# Design review: a nanobody against Paenibacillus MutT

The target was a Paenibacillus protein annotated as DNA mismatch repair protein MutT, and the sequence used may represent one domain of it. The site was a largely hydrophobic helix face and the loops beside it. All structures and outcomes described here were computed, and none came from an assay.

Target sequence: MIAQAIVIQDNQVLMVRQAVQRGDIVWNFPGGGIEDHESPEQACIRELYEETGYNVRITGLLHVENEKYTYIAEIIGGGLFLDTTKDWNQDIIELAWIDLNDREKFDGITTPMLMLYLQETNDQPSHIPNQDSADLP

Starting nanobody (VHH): QVQLQESGGGLVQAGGSLRLSCAASGNIDSINAMGWYRQAPGKEREFVAGIDDSGTFYADSVKGRFTISRDNAKNTVYLQMNSLKPEDTAVYYCAAVDFGGLRTYWGQGTQVTVSS

Backbone model:
Amino acid sequence: MIAQAIVIQDNQVLMVRQAVQRGDIVWNFPGGGIEDHESPEQACIRELYEETGYNVRITGLLHVENEKYTYIAEIIGGGLFLDTTKDWNQDIIELAWIDLNDREKFDGITTPMLMLYLQETNDQPSHIPNQDSADLP
Amino acid sequence: QVQLQESGGGLVQAGGSLRLSCAASGNIDSINAMGWYRQAPGKEREFVAGIDDSGTFYADSVKGRFTISRDNAKNTVYLQMNSLKPEDTAVYYCAAVDFGGLRTYWGQGTQVTVSS
């Protein structure tokens, strides 16, 4: 089971670039495996901190398919930081805010989630005041 | 300011085929991708197929049975649905996304009903 989050601010989405089993390198939403003792929401919050340095609050559940939970989240603290000394980040090559118009960084896995996120019938995507590296060690 | 009009839905027996069309009008130059979603009663809306300038992509449940295509001269996207199953029964929605404008536009939907 996987939990991941879409975090968008200023027309940019928070993404991680990962090496996968086939040797491909892909851009994905931050997230990871759900551990036995946690809910999908707890896993999502933990994975966002581990992979991006941000503390987040879940503001909605966007989609669940094939035991993958996709949440909408807002940053409530921390700052952009990829700690490559941690075992759980060994497959992550890059962490970045990606412009939504940088279409080369999105694919048939991520684009459909973004289309759902940007539904005409919903309010604007969740907005968080910009949080950068403030208050991090 | 994009309008989407779906057509081609209906009632069909299992194993049959339907072709859906979605005509786009208005400020379509800003549209980055188009696609189809479906929603069965009591279920969440789910992705079916999409198309952009780099190619086509499909949900696993429809690969090999459904084909999305685009006619740029008519600003129309098609969904060819073959080997239909009762589980394909849903309202099918056309969607078009403007990523720069942070907006997805939706059609009103067309009913597809597959009887056994």

Residues are numbered sequentially along each chain, not by an antibody scheme.

In the starting model, the binder's CDR3 placed Phe99 against target Leu100, Arg103, Thr111, Leu114 and Leu118, and Val97 against target Met115. From CDR2, Phe57 lay over target Gly108, Thr111 and Pro112, while framework residues Tyr37, Phe47 and Trp106 met the helix. Each trial modified the best design so far, called the incumbent, and was compared with it.

## The end of CDR3

Trial 1 assessed Y105R, and the variant was predicted to underperform the incumbent by a wide margin. Binder Tyr105 had made no consistent contact with the target, yet with arginine there the nanobody could not be placed reliably. The contacts did not explain the loss, although the aromatic ring may have supported the binder's own structure. Tyr105 stayed.

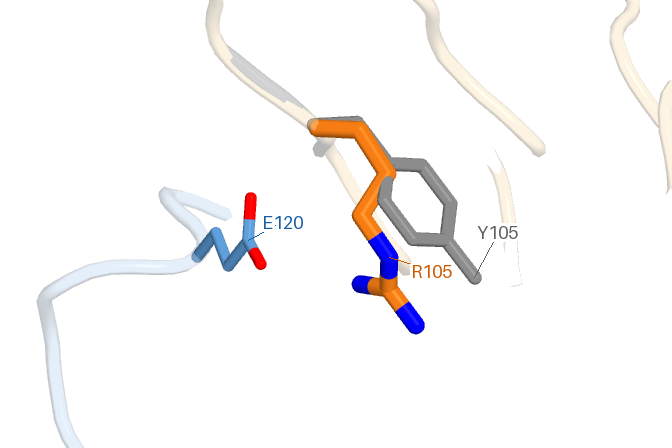
Y105R near target Glu120, with the variant laid onto the earlier pose, the old side chain in gray, the new one in orange and the target in blue. The close-ups each come from a single predicted structure, whose polar contacts are dashed; a bond that most other predictions lack is treated as absent in the text.

The T104I variant of trial 2 brought neither gain nor loss in predicted binding. Binder Thr104 had hydrogen-bonded to the backbone of target Met115 and Leu118. Isoleucine, which lacks the hydroxyl, instead rested against target Leu118 and Asn122 and bonded to Asn122 through its backbone. The pose moved, bringing CDR1 to target Arg103 while CDR3 gave up contacts with target Asn101 and Asn11. These exchanges may have cancelled out, and the substitution was not adopted.

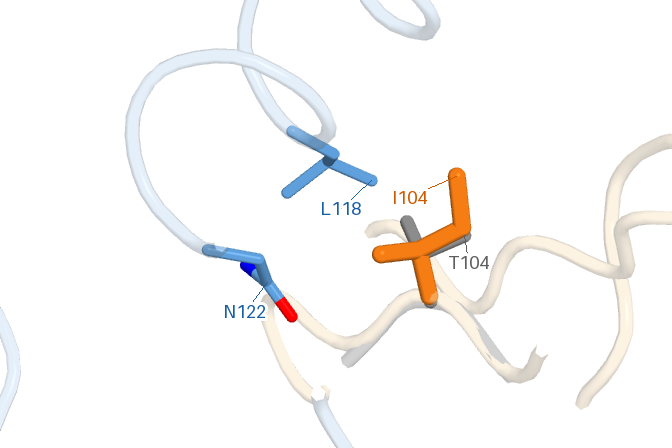
T104I beside target Leu118 and Asn122, with the old binder laid onto the new pose.

## CDR2, the Gly108 loop and the adjoining helix

In trial 3, G55D was favorable for modelled binding. Binder Gly55 had no lasting contact, whereas aspartate lay against target Gly108 and hydrogen-bonded to its backbone. As the binder repositioned, its Asp53 formed a salt bridge with target Arg103, its Ile31 backbone bonded to the same arginine, and its Asp52 met target Thr111. Binder Gly100 lost its bond to target Asn101, and binder Leu102 left target Asn11. A short polar side chain plausibly gave CDR2 a hold on the exposed loop backbone. The variant became the incumbent.

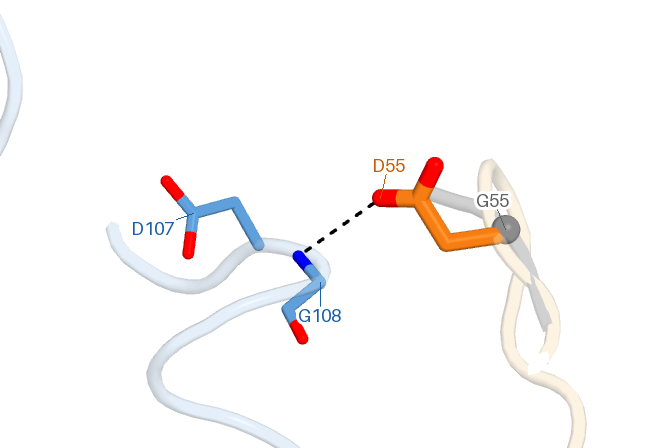
G55D beside target Asp107 and Gly108, with the old binder laid onto the new pose.

Trial 4 introduced G50N/D55E, and predicted affinity worsened sharply. Binder Gly50 had not engaged the target steadily and Asp55 had held target Gly108, but the variant yielded no dependable pose to compare. Asparagine may have crowded a space that suited glycine, or glutamate may have been too long for the loop. Neither substitution was tested alone, and both were dropped.

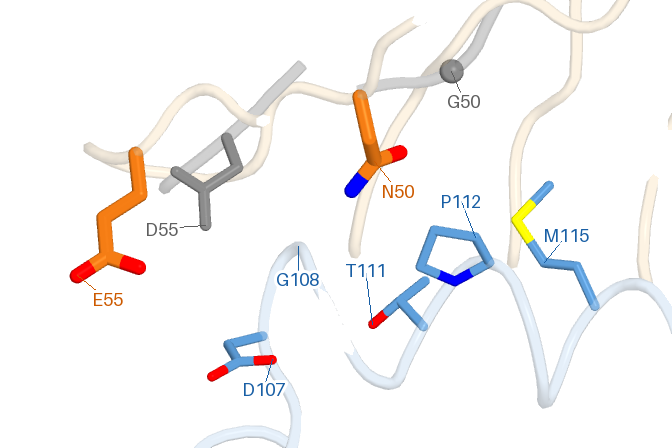
G50N/D55E with target Asp107, Gly108, Thr111, Pro112 and Met115.

Trial 5 compared S54R/V97F with the incumbent, and the prediction came out better. Where binder Ser54 had lacked a regular partner, arginine hydrogen-bonded to the backbone of target Glu104 and Phe106, a role suited to its long reach and several donors. Binder Phe97 touched target Met115 and Leu118, as valine had in the incumbent, but offered a broader nonpolar surface. The pose adjusted, with binder Tyr37 gaining a hydrogen bond to target Gln119 and binder Phe99 losing contact with target Phe106. Either substitution could have supplied the gain, and both were carried forward.

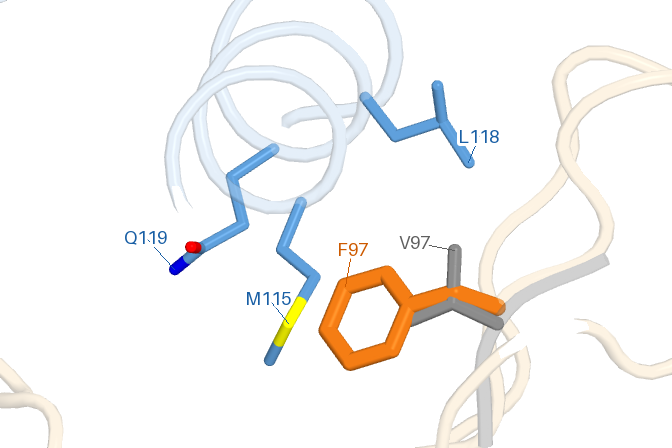
V97F with target Met115, Leu118 and Gln119.

## CDR3 at the far end of the helix, and CDR2 at Thr111

In trial 6, the T104I variant, set against the new incumbent, was a stronger predicted binder. By then binder Thr104 only grazed target Leu118, Gln119 and Asn122, while isoleucine settled against Leu118 and Gln119. In trial 2 the same substitution had cost hydrogen bonds. Here threonine had none to lose, which may be why the added nonpolar contact paid off. T104I joined S54R/G55D/V97F in the incumbent.

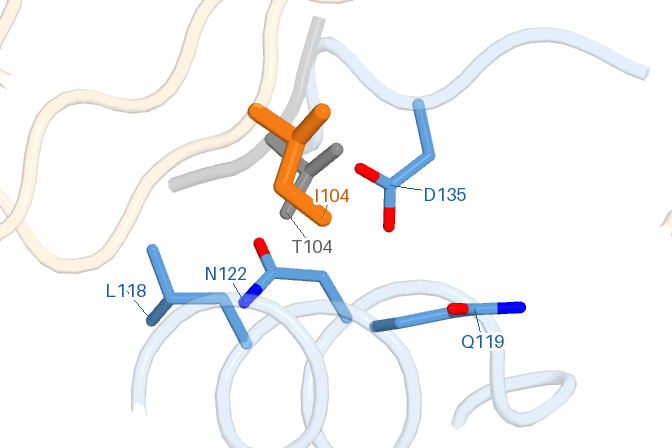
T104I with target Leu118, Gln119, Asn122 and Asp135.

Trial 7 assessed D52A/R103P, which fell far short of the incumbent in the prediction. Binder Asp52 had contacted and hydrogen-bonded to target Thr111, which alanine scarcely reached. Binder Arg103 had leaned on target Ala134, whereas proline only brushed target Asn122. In the altered pose, binder Asp53 lost its salt bridge to target Arg103, and binder Arg54 its bond to target Phe106. A weakened CDR2 network, a proline constraint on CDR3, or both could have been responsible. The pair was rejected.

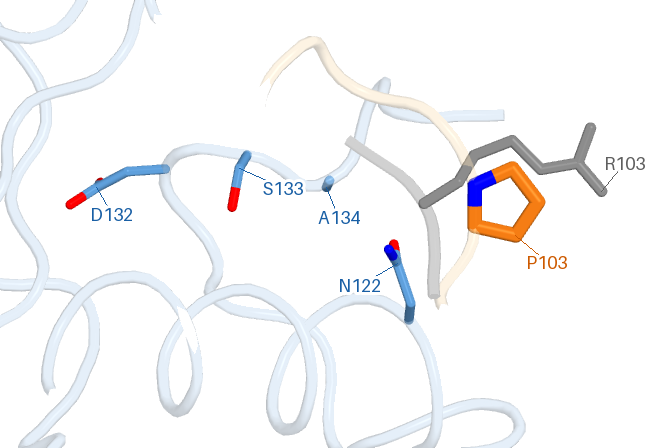
R103P with target Asn122, Asp132, Ser133 and Ala134.

The R103K variant of trial 8 left computed binding about where it was. The binder's arginine had contacted target Ala134, while lysine made only a glancing contact with target Leu118. That Ala134 contact therefore seemed dispensable, and its loss an unlikely explanation for trial 7. The incumbent kept its arginine.

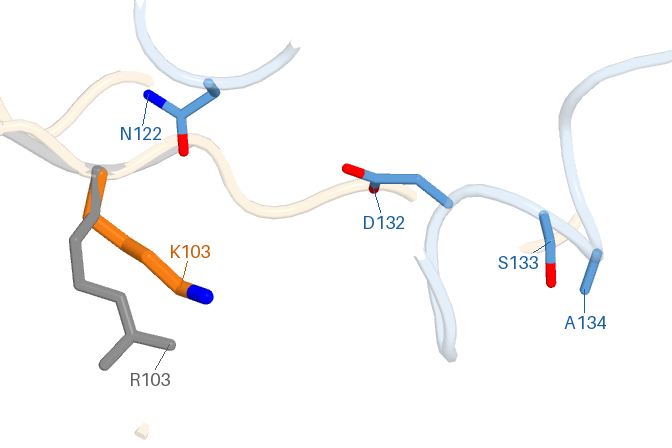
R103K with target Asn122, Asp132, Ser133 and Ala134.

## The CDR3 tip and the leucine patch

In trial 9, F99V/G100R was strongly unfavorable for predicted binding. Binder Phe99 had been nestled among target Leu100, Thr111, Leu114, Met115 and Leu118, and the backbone of binder Gly100 had bonded to target Asn11. The variant had no trustworthy bound arrangement. Valine probably covered less of the hydrophobic patch, and arginine may have strained a turn suited to glycine, but the effects could not be separated. Neither was kept.

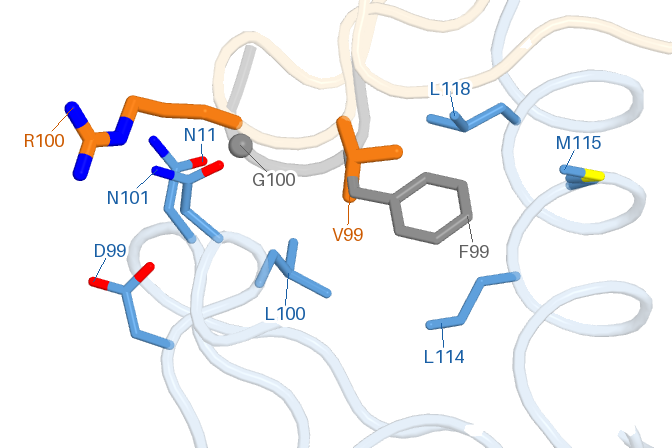
F99V/G100R with target Asn11, Asp99, Leu100, Asn101, Leu114, Met115 and Leu118.

Trial 10 introduced D98T/L102Y, and predicted affinity was maintained. Binder position 98 only skimmed target Leu118 with either side chain. Binder Leu102 had rested on Leu118, whereas tyrosine, in a shifted pose, reached target Ile8, Asn11 and Leu100 and hydrogen-bonded to the Asn11 backbone. The backbone bond from this position to target Asn122 persisted. Tyrosine appeared to trade one patch for another of similar value, and the incumbent stood.

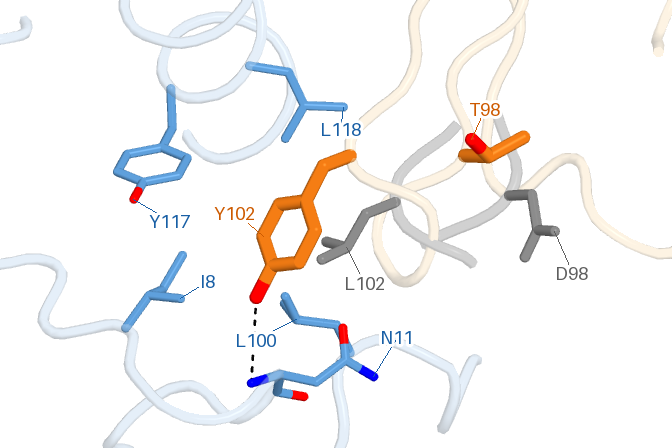
D98T/L102Y with target Ile8, Asn11, Leu100, Tyr117 and Leu118.

## CDR1 and target Arg103

Trial 11 compared I31Y with the incumbent, and the two were computed to be about equivalent. Both isoleucine and tyrosine at binder position 31 hydrogen-bonded to target Arg103 through the backbone, which probably explained why the side chain mattered little. The substitution was not retained.

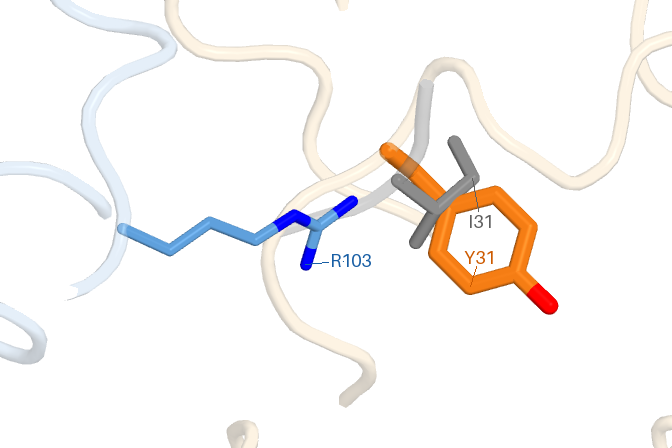
I31Y beside target Arg103.

In trial 12, the I31E variant was predicted to bind about as well as the incumbent. Despite its complementary charge, glutamate hardly touched target Arg103, and the backbone bond made by binder Ile31 disappeared. The pose changed, costing binder Asp52 its hold on target Thr111 and binder Asp53 its salt bridge. In return, binder Arg54 bonded to the backbone of target Arg103, binder Phe99 met that same residue, and binder Gly100 bonded to target Asn101. The polar contacts thus seemed exchangeable when others replaced them. Ile31 stayed.

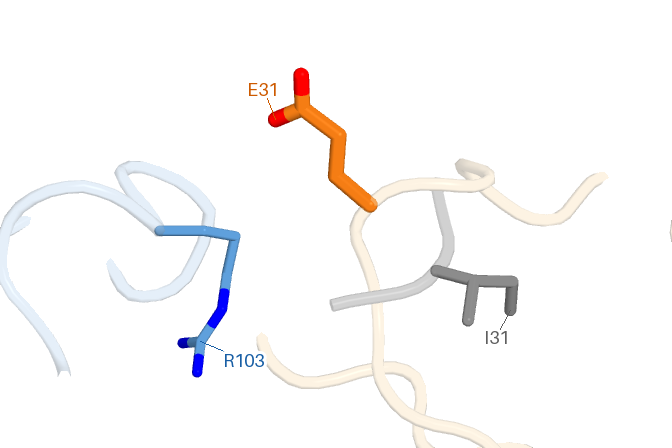
I31E beside target Arg103.

## The helix face and its neighboring loop

Trial 13 assessed F99L, and the variant underperformed the incumbent in modelled binding. Leucine kept the contacts of binder Phe99 with target Leu114 and Leu118 but lost those with Leu100, Thr111 and Met115. This single substitution suggested that hydrophobicity alone was not enough and that the ring's breadth mattered. Phe99 was retained.

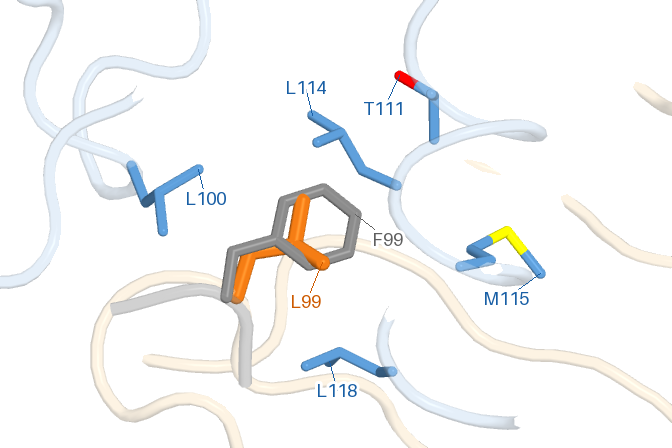
F99L with target Leu100, Thr111, Leu114, Met115 and Leu118.

The D55T variant of trial 14 showed no clear gain or loss in predicted affinity. Like binder Asp55, threonine sat against target Gly108 and hydrogen-bonded to its backbone, although binder Phe57 lost touch with that glycine. The position therefore seemed to reward a short hydrogen-bonding side chain, with no need for a negative charge. Asp55 remained.

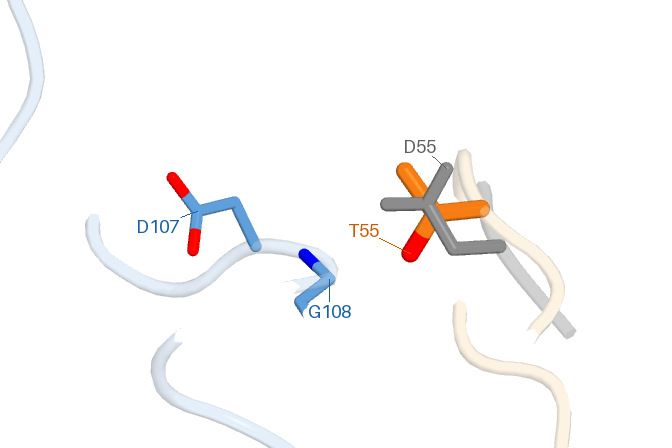
D55T beside target Asp107 and Gly108.

In trial 15, F97I was highly unfavorable for computed binding. Binder Phe97 had spanned target Met115 and Leu118, while isoleucine reached only Met115. The nanobody shifted, losing the Ile31 bond to target Arg103, the Ala33 contact with target Met115 and the Asp52 bond to target Thr111. New hydrogen bonds from binder Asn32, Tyr37 and Arg45 to target Asn101, Met115 and Gln119, respectively, did not compensate. The smaller valine had once touched both helix residues, so reach alone was an incomplete explanation, and the ring may have helped seat the whole interface. The substitution was discarded.

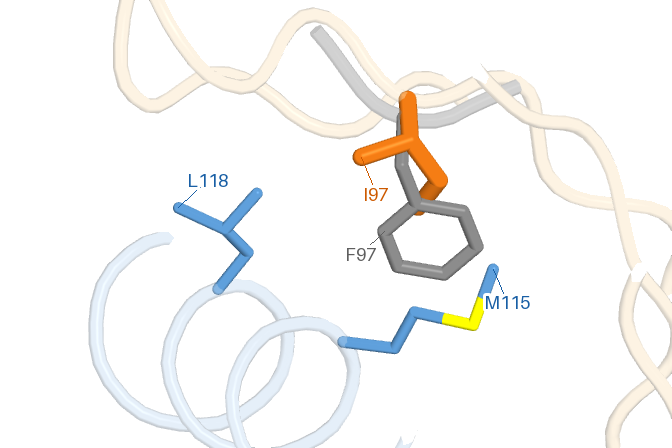
F97I with target Met115 and Leu118.

## The interface as a whole

The best design was the incumbent from trial 6, carrying S54R/G55D/V97F/T104I. It was predicted to bind far better than the starting nanobody, and its interface was modelled with confidence.

Final sequence: QVQLQESGGGLVQAGGSLRLSCAASGNIDSINAMGWYRQAPGKEREFVAGIDDRDTFYADSVKGRFTISRDNAKNTVYLQMNSLKPEDTAVYYCAAFDFGGLRIYWGQGTQVTVSS

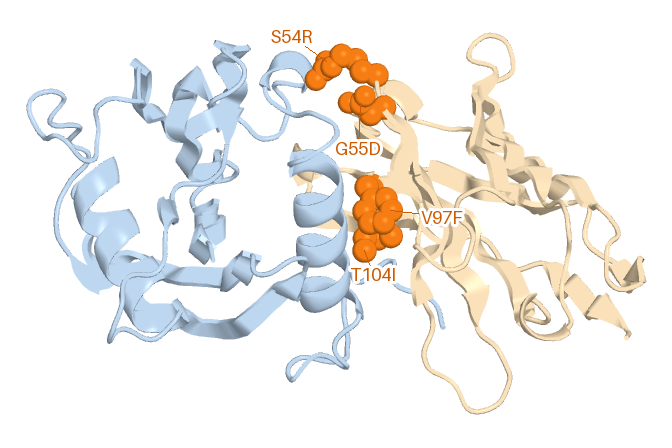
The final complex, with the target in pale blue, the binder in pale orange and the side chains that differ from the start as orange spheres.

The predictions favored aromatic side chains over the target's hydrophobic helix face, with binder Phe97 on Met115 and Leu118 and binder Phe99 extending to Leu100, Thr111 and Leu114. A nonpolar residue at binder position 104 helped once threonine there had lost its hydrogen bonds. At the neighboring loop, they favored bonds to the target backbone: aspartate or threonine at binder position 55 for Gly108, and possibly arginine at 54 for Phe106, though that substitution was never isolated.

Binder positions 31, 98 and 102 tolerated the replacements tried without benefit, as did 103 with lysine. The predictions argued against aliphatic replacements for either phenylalanine and against Y105R. They also disfavored G50N/D55E, D52A/R103P and F99V/G100R, each judged only as a pair.